# Side-chain swaps in a minibinder for a Halobacteriales HTH protein

Target, the HVO-0163 N-terminal HTH domain-containing protein (possibly one domain of it): MTEQRPRIESYVAEHPGVHFSALADALDLANGQAQYHLHRLVKTDEVERAEFYGRTHYYPPDCPSWDRAALALARRETARDVLLVLLDGPASPSDVAARIDVARSTLEHHLDHLTTHDIVRKDRGDAGRVTLRLVHPDETRRVLETVDPSLAERFVDRFIRLVDNALDP

Starting binder, 75 residues: MSEEERRERIRRILIKLRHQLKLMIKMLEIQLDSEERNGGGDPGIKRRLERQYSMAEIILDIIEEALREIEEEEQ

Predicted structure:
């Protein structure tokens, strides 16, 4: 007699692409409880799962392949920030890296993921100049509307990180 | 470290903070637009987003003012 499976199923429907730890924390479930119920829901095809880059993500049934990847990646801070920049239009990799405050190598790591799943495209112009753009801007905006980062926690963490990084000799 | 080097370091900090605040404001705008279109199920969510948006804008204004003051000191 458990009511946890309906809670989990509803949460996944409202937060498609949520990964395991975020789901368990949001519903205040012990990891063993969440794992058991998610296993049962996946086994009965009431929830689907996919793995992306070391994390397992959960979806309502029949989530399209592109959507699954976009939802998973948009929940990651750096990838999400790339998408936010590119919603304003195409930009060079140098501009994107500067605006999201990451090293170029860190940006290229995330671009490898985003281009593999047809979320971002690299256009090469004259002299090998690279321009980044969203492959599906309207769908990407809808994905960003769906993901719900905790802004309060992210704001404080980002502020502290930026101050520490900028004050480092 | 010279006073000029300290001022340039502070300037770089403020520019980075400005960039990050602009990203946060963009995400809040996307979320607020979504709440308005979908008729908002929980009115508390919209009020929370509006408060966070207002706070981010105030902080951005403070950072922009600090950047202007640094530029004026260089004059």
């Amino acid at each position: 007699m458990t009511e946890q499976r309906p809670r989990i199923e509803s949460y996944v429907a409202e937060h498609p692409g949520v990964h395991f730890s975020a789901l368990a924390d949001a519903l205040d479930l012990a990891n063993g409880q969440a794992q058991y119920h998610l296993h049962r829901l996946v086994k009965t095809d009431e929830v689907e799962r996919a793995e992306f880059y070391g994390r397992t993500h959960y979806y309502p049934p029949d989530c399209p392949s592109w959507d699954r990847a976009a939802l998973a990646l948009a929940r990651r801070e750096t990838a999400r920030d790339v998408l936010l920049v590119l919603l304003d239009g195409p930009a060079s990799p140098s501009d994107v890296a500067a605006r999201i405050d990451v090293a170029r190598s860190t940006l290229e790591h995330h671009l490898d993921h985003l281009t593999t799943h047809d979320i971002v495209r690299k256009d090469r112009g004259d002299a090998g100049r690279v321009t980044l753009r969203l492959v599906h801007p309207d769908e990407t905006r809808r994905v960003l509307e769906t993901v719900d980062p905790s802004l309060a926690e992210r704001f404080v963490d980002r502020f502290i990180r930026l101050v520490d990084n900028a004050l480092d000799p | 470290m010279s006073e000029e080097e300290r001022r340039e370091r502070i300037r770089r900090i403020l520019i980075k903070l400005r960039h990050q605040l602009k990203l946060m404001i963009k995400m809040l705008e996307i979320q607020l637009d979504s709440e308005e279109r979908n008729g908002g199920g929980d009115p508390g969510i919209k009020r929370r987003l509006e408060r966070q948006y207002s706070m981010a804008e105030i902080i951005l204004d403070i950072i922009e003012e600090a950047l202007r003051e640094i530029e004026e000191e260089e004059q």

The site was largely helical. The target offered hydrophobic side chains such as Leu84, Leu144, Leu151, Phe155 and Leu162, along with charged ones such as Asp88, Asp101, Arg141, Glu145 and Arg158. The binder met it mainly with helix 1, with some help from helix 2.

All structures and effects on binding were computed by modelling the interface, and none was measured. Each variant was built on and compared with the reference, the best design up to that point.

## Along helix 1

K16L+M24L was predicted to diminish binding. The binder's Lys16 had formed a salt bridge with the target's Asp101; leucine still touched Asp101 and reached Leu162, but could not pair with the charge. At position 24, leucine kept the contact with target Phe155 and exchanged Arg158 for Leu151. The lost bridge was a plausible cause, although neither swap was tested alone.

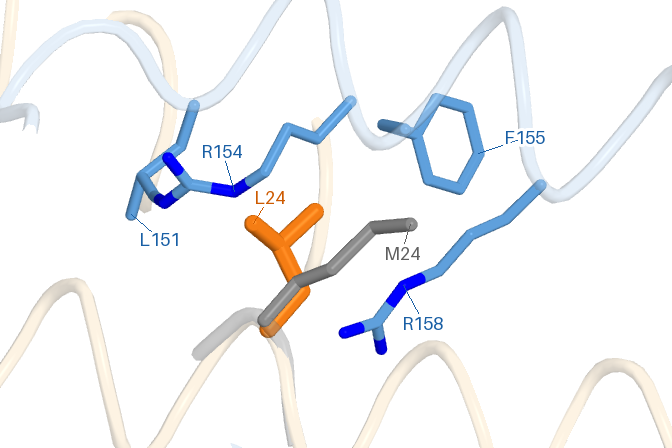
M24L is shown near Leu151, Phe155 and Arg158, with the old side chain gray, the new one orange and target residues blue. The close-ups each come from a single predicted structure, whose polar contacts are dashed; the text goes by what most predictions agree on, which may be fewer bonds.

With L23F, predicted affinity fell. The binder's Leu23 had rested against the target's Asp81 and Ile100, and the variant could not be placed with confidence. The rigid ring may have been too bulky for that space.

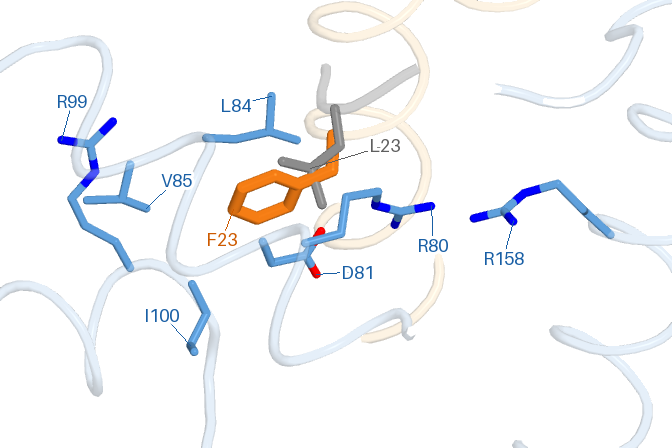
L23F is shown with target residues including Asp81, Leu84 and Ile100.

L17K+I30Y was predicted to be severely damaging. In the binder, Leu17 had contacted the target's Leu162, and Ile30 had lain against Leu144 and Glu145. No reliable model of the new complex emerged. A charge on a hydrophobic patch or an oversized ring could each have been responsible.

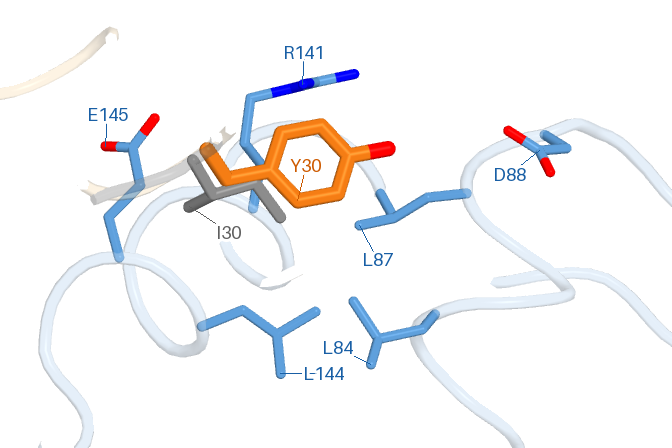
I30Y is shown with target residues including Arg141, Leu144 and Glu145.

L17V was predicted to be neutral. Where the binder's leucine had packed against target Leu162, the shorter valine only grazed it and Phe159. Close packing here seemed dispensable, at least with a side chain that remained nonpolar.

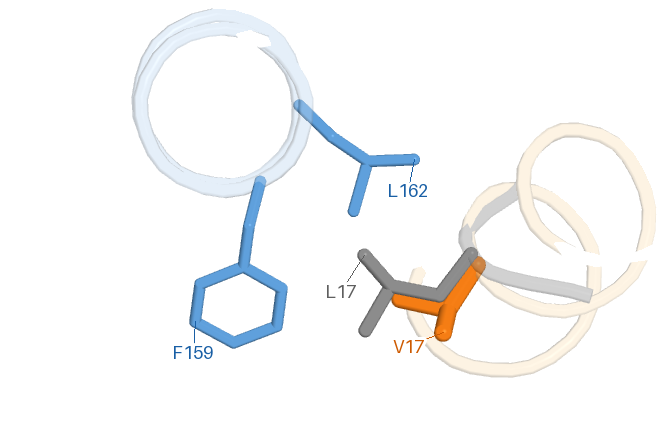
L17V is shown beside the target's Phe159 and Leu162.

## Helix 2 and the flanks of the site

Predicted affinity rose with D33S+Q52L, which became the reference. The binder's Asp33 gave up a salt bridge to target Arg141, with serine merely brushing Arg141 and Glu145. On helix 2, Gln52 had contacted target Leu151, whereas leucine lightly touched Val156. The binder's Met27 also lost contact with Arg80. Leucine may have suited its nonpolar surroundings better than glutamine, but these contacts did not explain the gain, and neither swap could be credited alone.

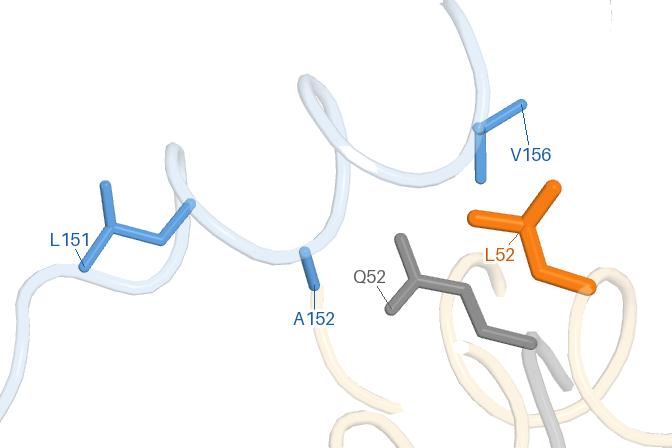
Q52L is shown near the target's Leu151, Ala152 and Val156.

For L17R+L28Y, predicted affinity was far lower. In the new reference, the binder's Leu17 lay against the target's Phe159, Leu162 and Val163; arginine lost this packing and brought its positive charge near Arg158. Binder Leu28 had scarcely reached target Ala152, while tyrosine hydrogen-bonded to that residue's backbone and contacted Pro149. The binder also shifted on the target. Repulsion at position 17 would fit the earlier lysine result, but both charged residues had arrived with a tyrosine elsewhere, so the cause remained uncertain.

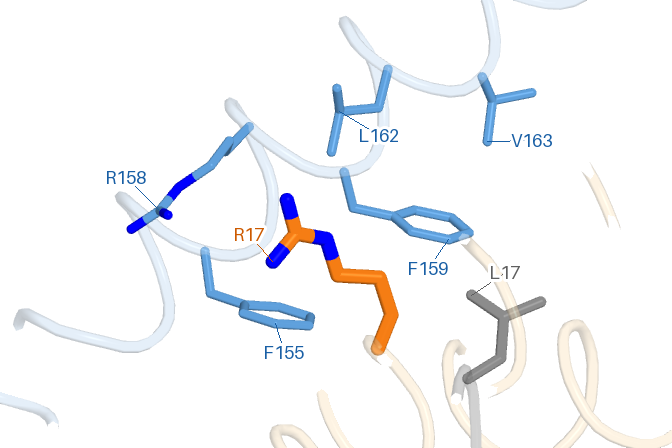
L17R is shown with target residues including Arg158, Phe159, Leu162 and Val163.

I13F was predicted to be tolerated. Isoleucine and phenylalanine at this binder position both leaned on the target's Ala166, so the larger ring found no new partner.

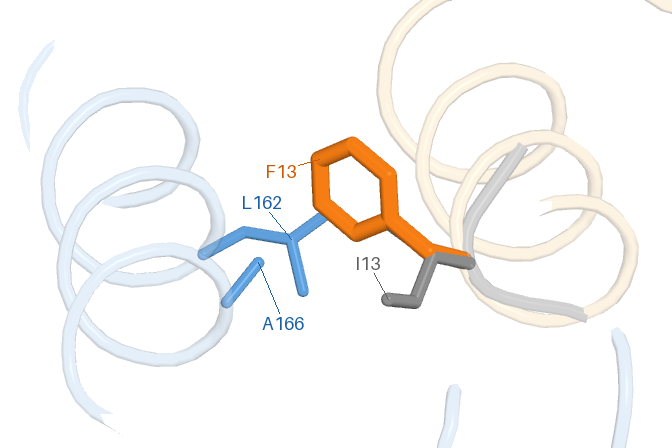
I13F is shown beside the target's Leu162 and Ala166.

H19N left predicted affinity about the same. The binder's histidine and the smaller asparagine both lay against target Arg99, suggesting that this contact did not require a ring.

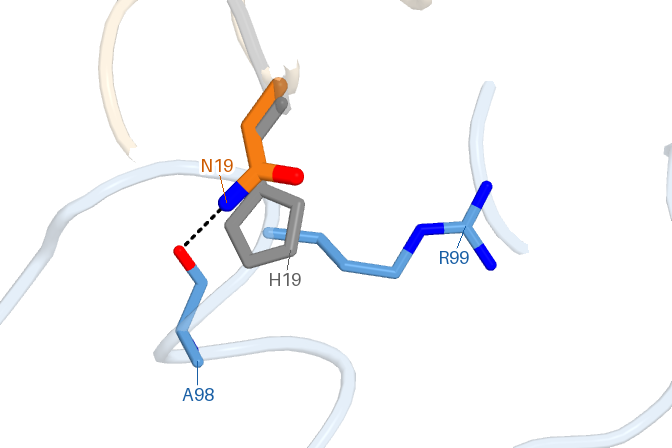
H19N is shown beside the target's Ala98 and Arg99.

## Around the target's Val147 and Glu145

M27F was predicted to boost binding greatly and was carried into the reference. The binder's Met27 had contacted the target's Leu84 and Phe155. Phenylalanine kept both and added Arg80, Val147, Leu151 and Ala152. Nearby, binder Gln31 gained a hydrogen bond to the backbone of Leu144, Met24 reached Phe159, and Gln20 moved its packing from Leu162 to Arg158. The broad ring probably filled a largely hydrophobic pocket that the slender methionine had only partly occupied.

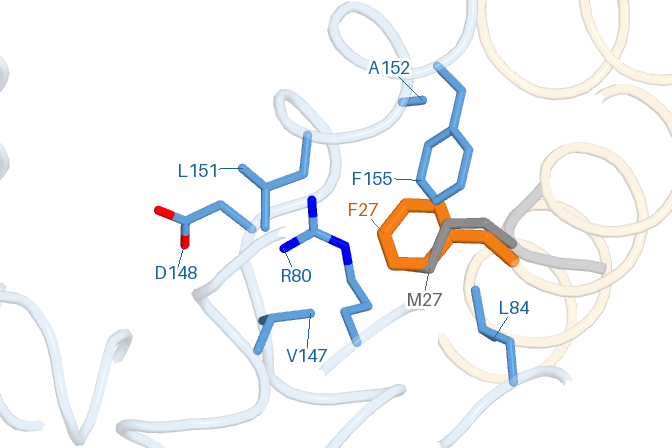
M27F is shown among the target's Arg80, Leu84, Val147, Leu151, Ala152 and Phe155.

Q31F+R37K was predicted to be strongly deleterious. The binder's Gln31 had hydrogen-bonded to the backbone of target Leu144 and Val147. Phenylalanine lay along Val147, Asp148 and Pro149, but had no polar group to make those bonds. Binder Arg37 had formed a salt bridge with Glu145, whereas lysine made no lasting contact despite carrying the same charge. Either polar loss could have mattered, as could the binder's Met24 losing contact with Phe159.

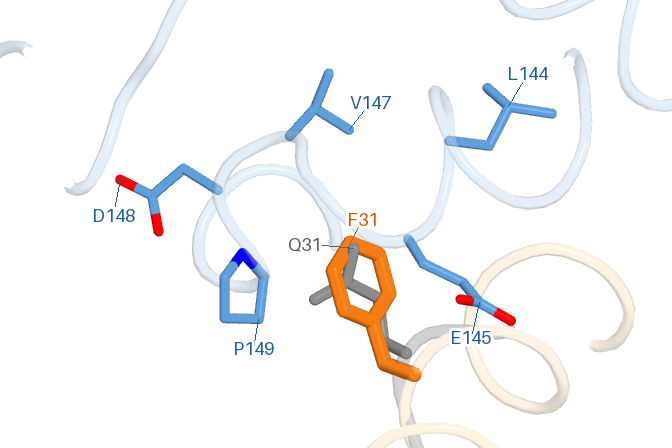
Q31F is shown with the target's Leu144, Val147, Asp148 and Pro149.

With N38R, predicted affinity hardly moved. The binder's Asn38 had no stable partner, and arginine only skimmed target Glu145. An opposite charge nearby apparently added little without a settled salt bridge.

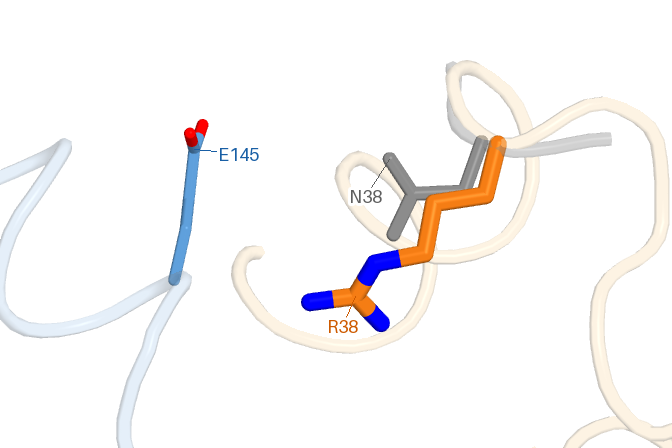
N38R is shown near the target's Glu145.

## The side facing Asp88, Arg99 and Arg158

H19N+K26T was predicted to be neutral. In this reference the binder's His19 hydrogen-bonded to the backbone of target Ala98; asparagine lost that bond but stayed against Arg99. Binder Lys26 had contacted Leu84 and Leu87 and bridged to Asp88, while sitting near the like charge of Arg141. Threonine kept only Leu84. Removing an attraction and a repulsion together may have roughly cancelled out.

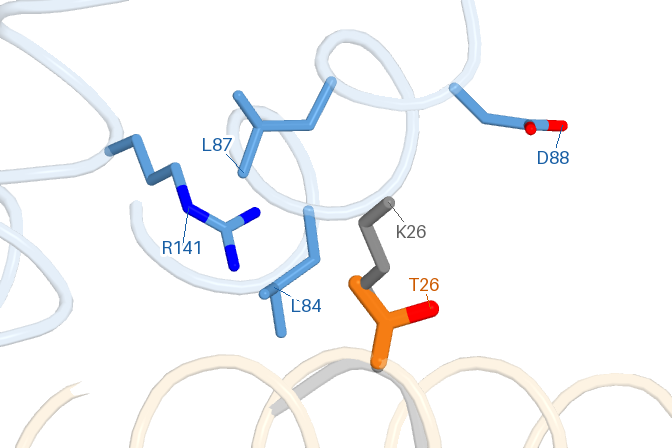
K26T is shown with the target's Leu84, Leu87, Asp88 and Arg141.

Predicted affinity also held steady with L17M+H19N. Methionine retained the contacts of binder Leu17 with target Phe159 and Leu162 and added Val163, while Asn19 preserved both of histidine's interactions. Binder Gln20 traded its hydrogen bond with Arg158 for one with the backbone of Phe159. As with valine, a different nonpolar residue appeared acceptable at position 17.

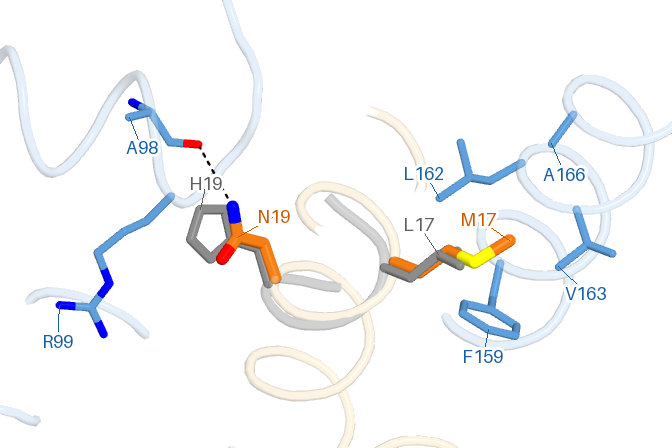
L17M and H19N are shown with target residues including Ala98, Arg99, Phe159, Leu162 and Val163.

H19N alone, now on the reference containing Phe27, was again predicted to be tolerated. The binder's asparagine stayed against target Arg99 but lacked histidine's bond to the Ala98 backbone. That bond therefore seemed to contribute little.

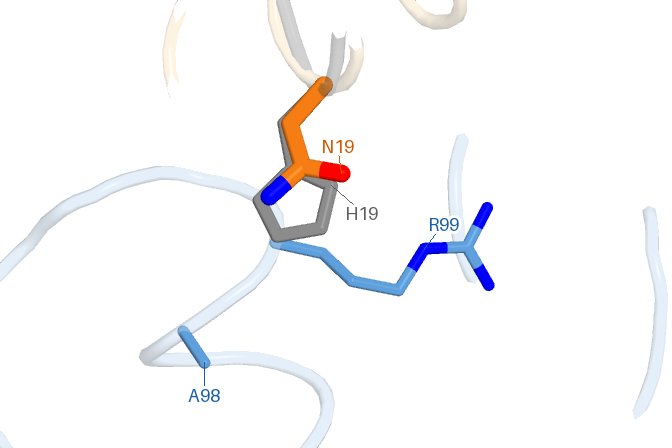
H19N is shown next to the target's Ala98 and Arg99.

Q20E made no appreciable difference to predicted affinity. The binder's Gln20 had packed against and hydrogen-bonded to target Arg158. Glutamate formed a salt bridge there and also contacted Phe159 and Leu162, while binder Lys16 lost its packing on Asp101. The cost of stripping water from a charged group may have offset the new attraction.

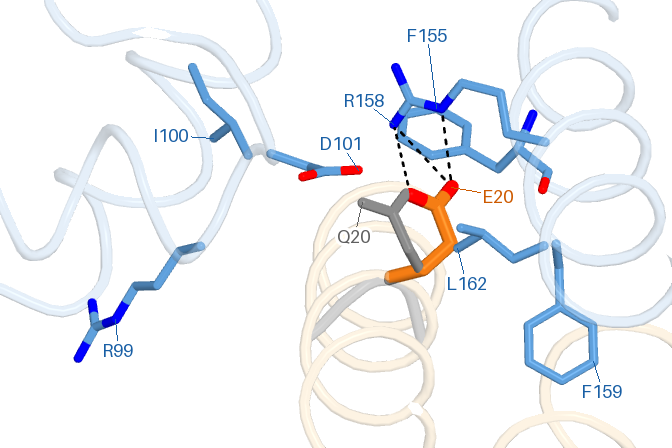
Q20E is shown with target residues including Arg158, Phe159 and Leu162.

## What the target wants from a binder

The best design carried M27F+D33S+Q52L. Its predicted affinity was far higher than that of the starting binder, and its interface was modelled with confidence.

Final binder: MSEEERRERIRRILIKLRHQLKLMIKFLEIQLSSEERNGGGDPGIKRRLERLYSMAEIILDIIEEALREIEEEEQ

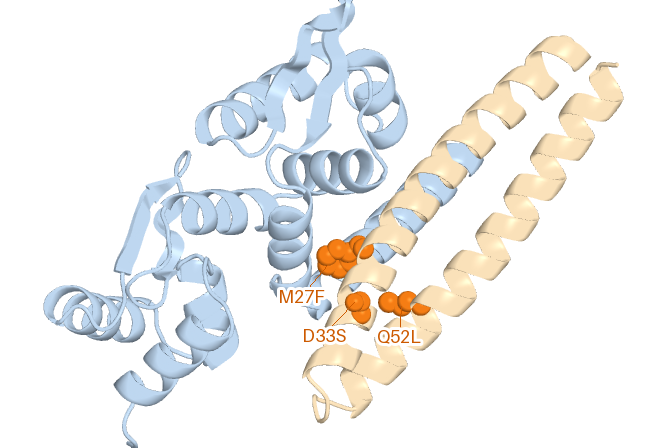
The whole final complex is shown with the target pale blue, the binder pale orange and the side chains that differ from the start as orange spheres.

Above all, the predictions favored phenylalanine at binder position 27, in the pocket lined by the target's Leu84, Val147, Leu151 and Phe155. Around it, the binder's Leu21, Leu23, Met24 and Ile30 supplied hydrophobic packing, and position 17 accepted leucine, valine or methionine. Ser33 and Leu52 were favored as a pair.

The predictions also supported keeping the binder's Gln31 for backbone hydrogen bonds, Arg37 for the target's Glu145 and Lys16 for Asp101, although each was changed only alongside another swap. Binder positions 13, 19, 20, 26 and 38 accepted the alternatives tried without predicted gain.

Phenylalanine at position 23 was disfavored, as were the pairs that put a positive charge at 17, tyrosine at 28 or 30, or phenylalanine at 31. Of the aromatic swaps tried, only the one in the pocket at position 27 was predicted to strengthen binding.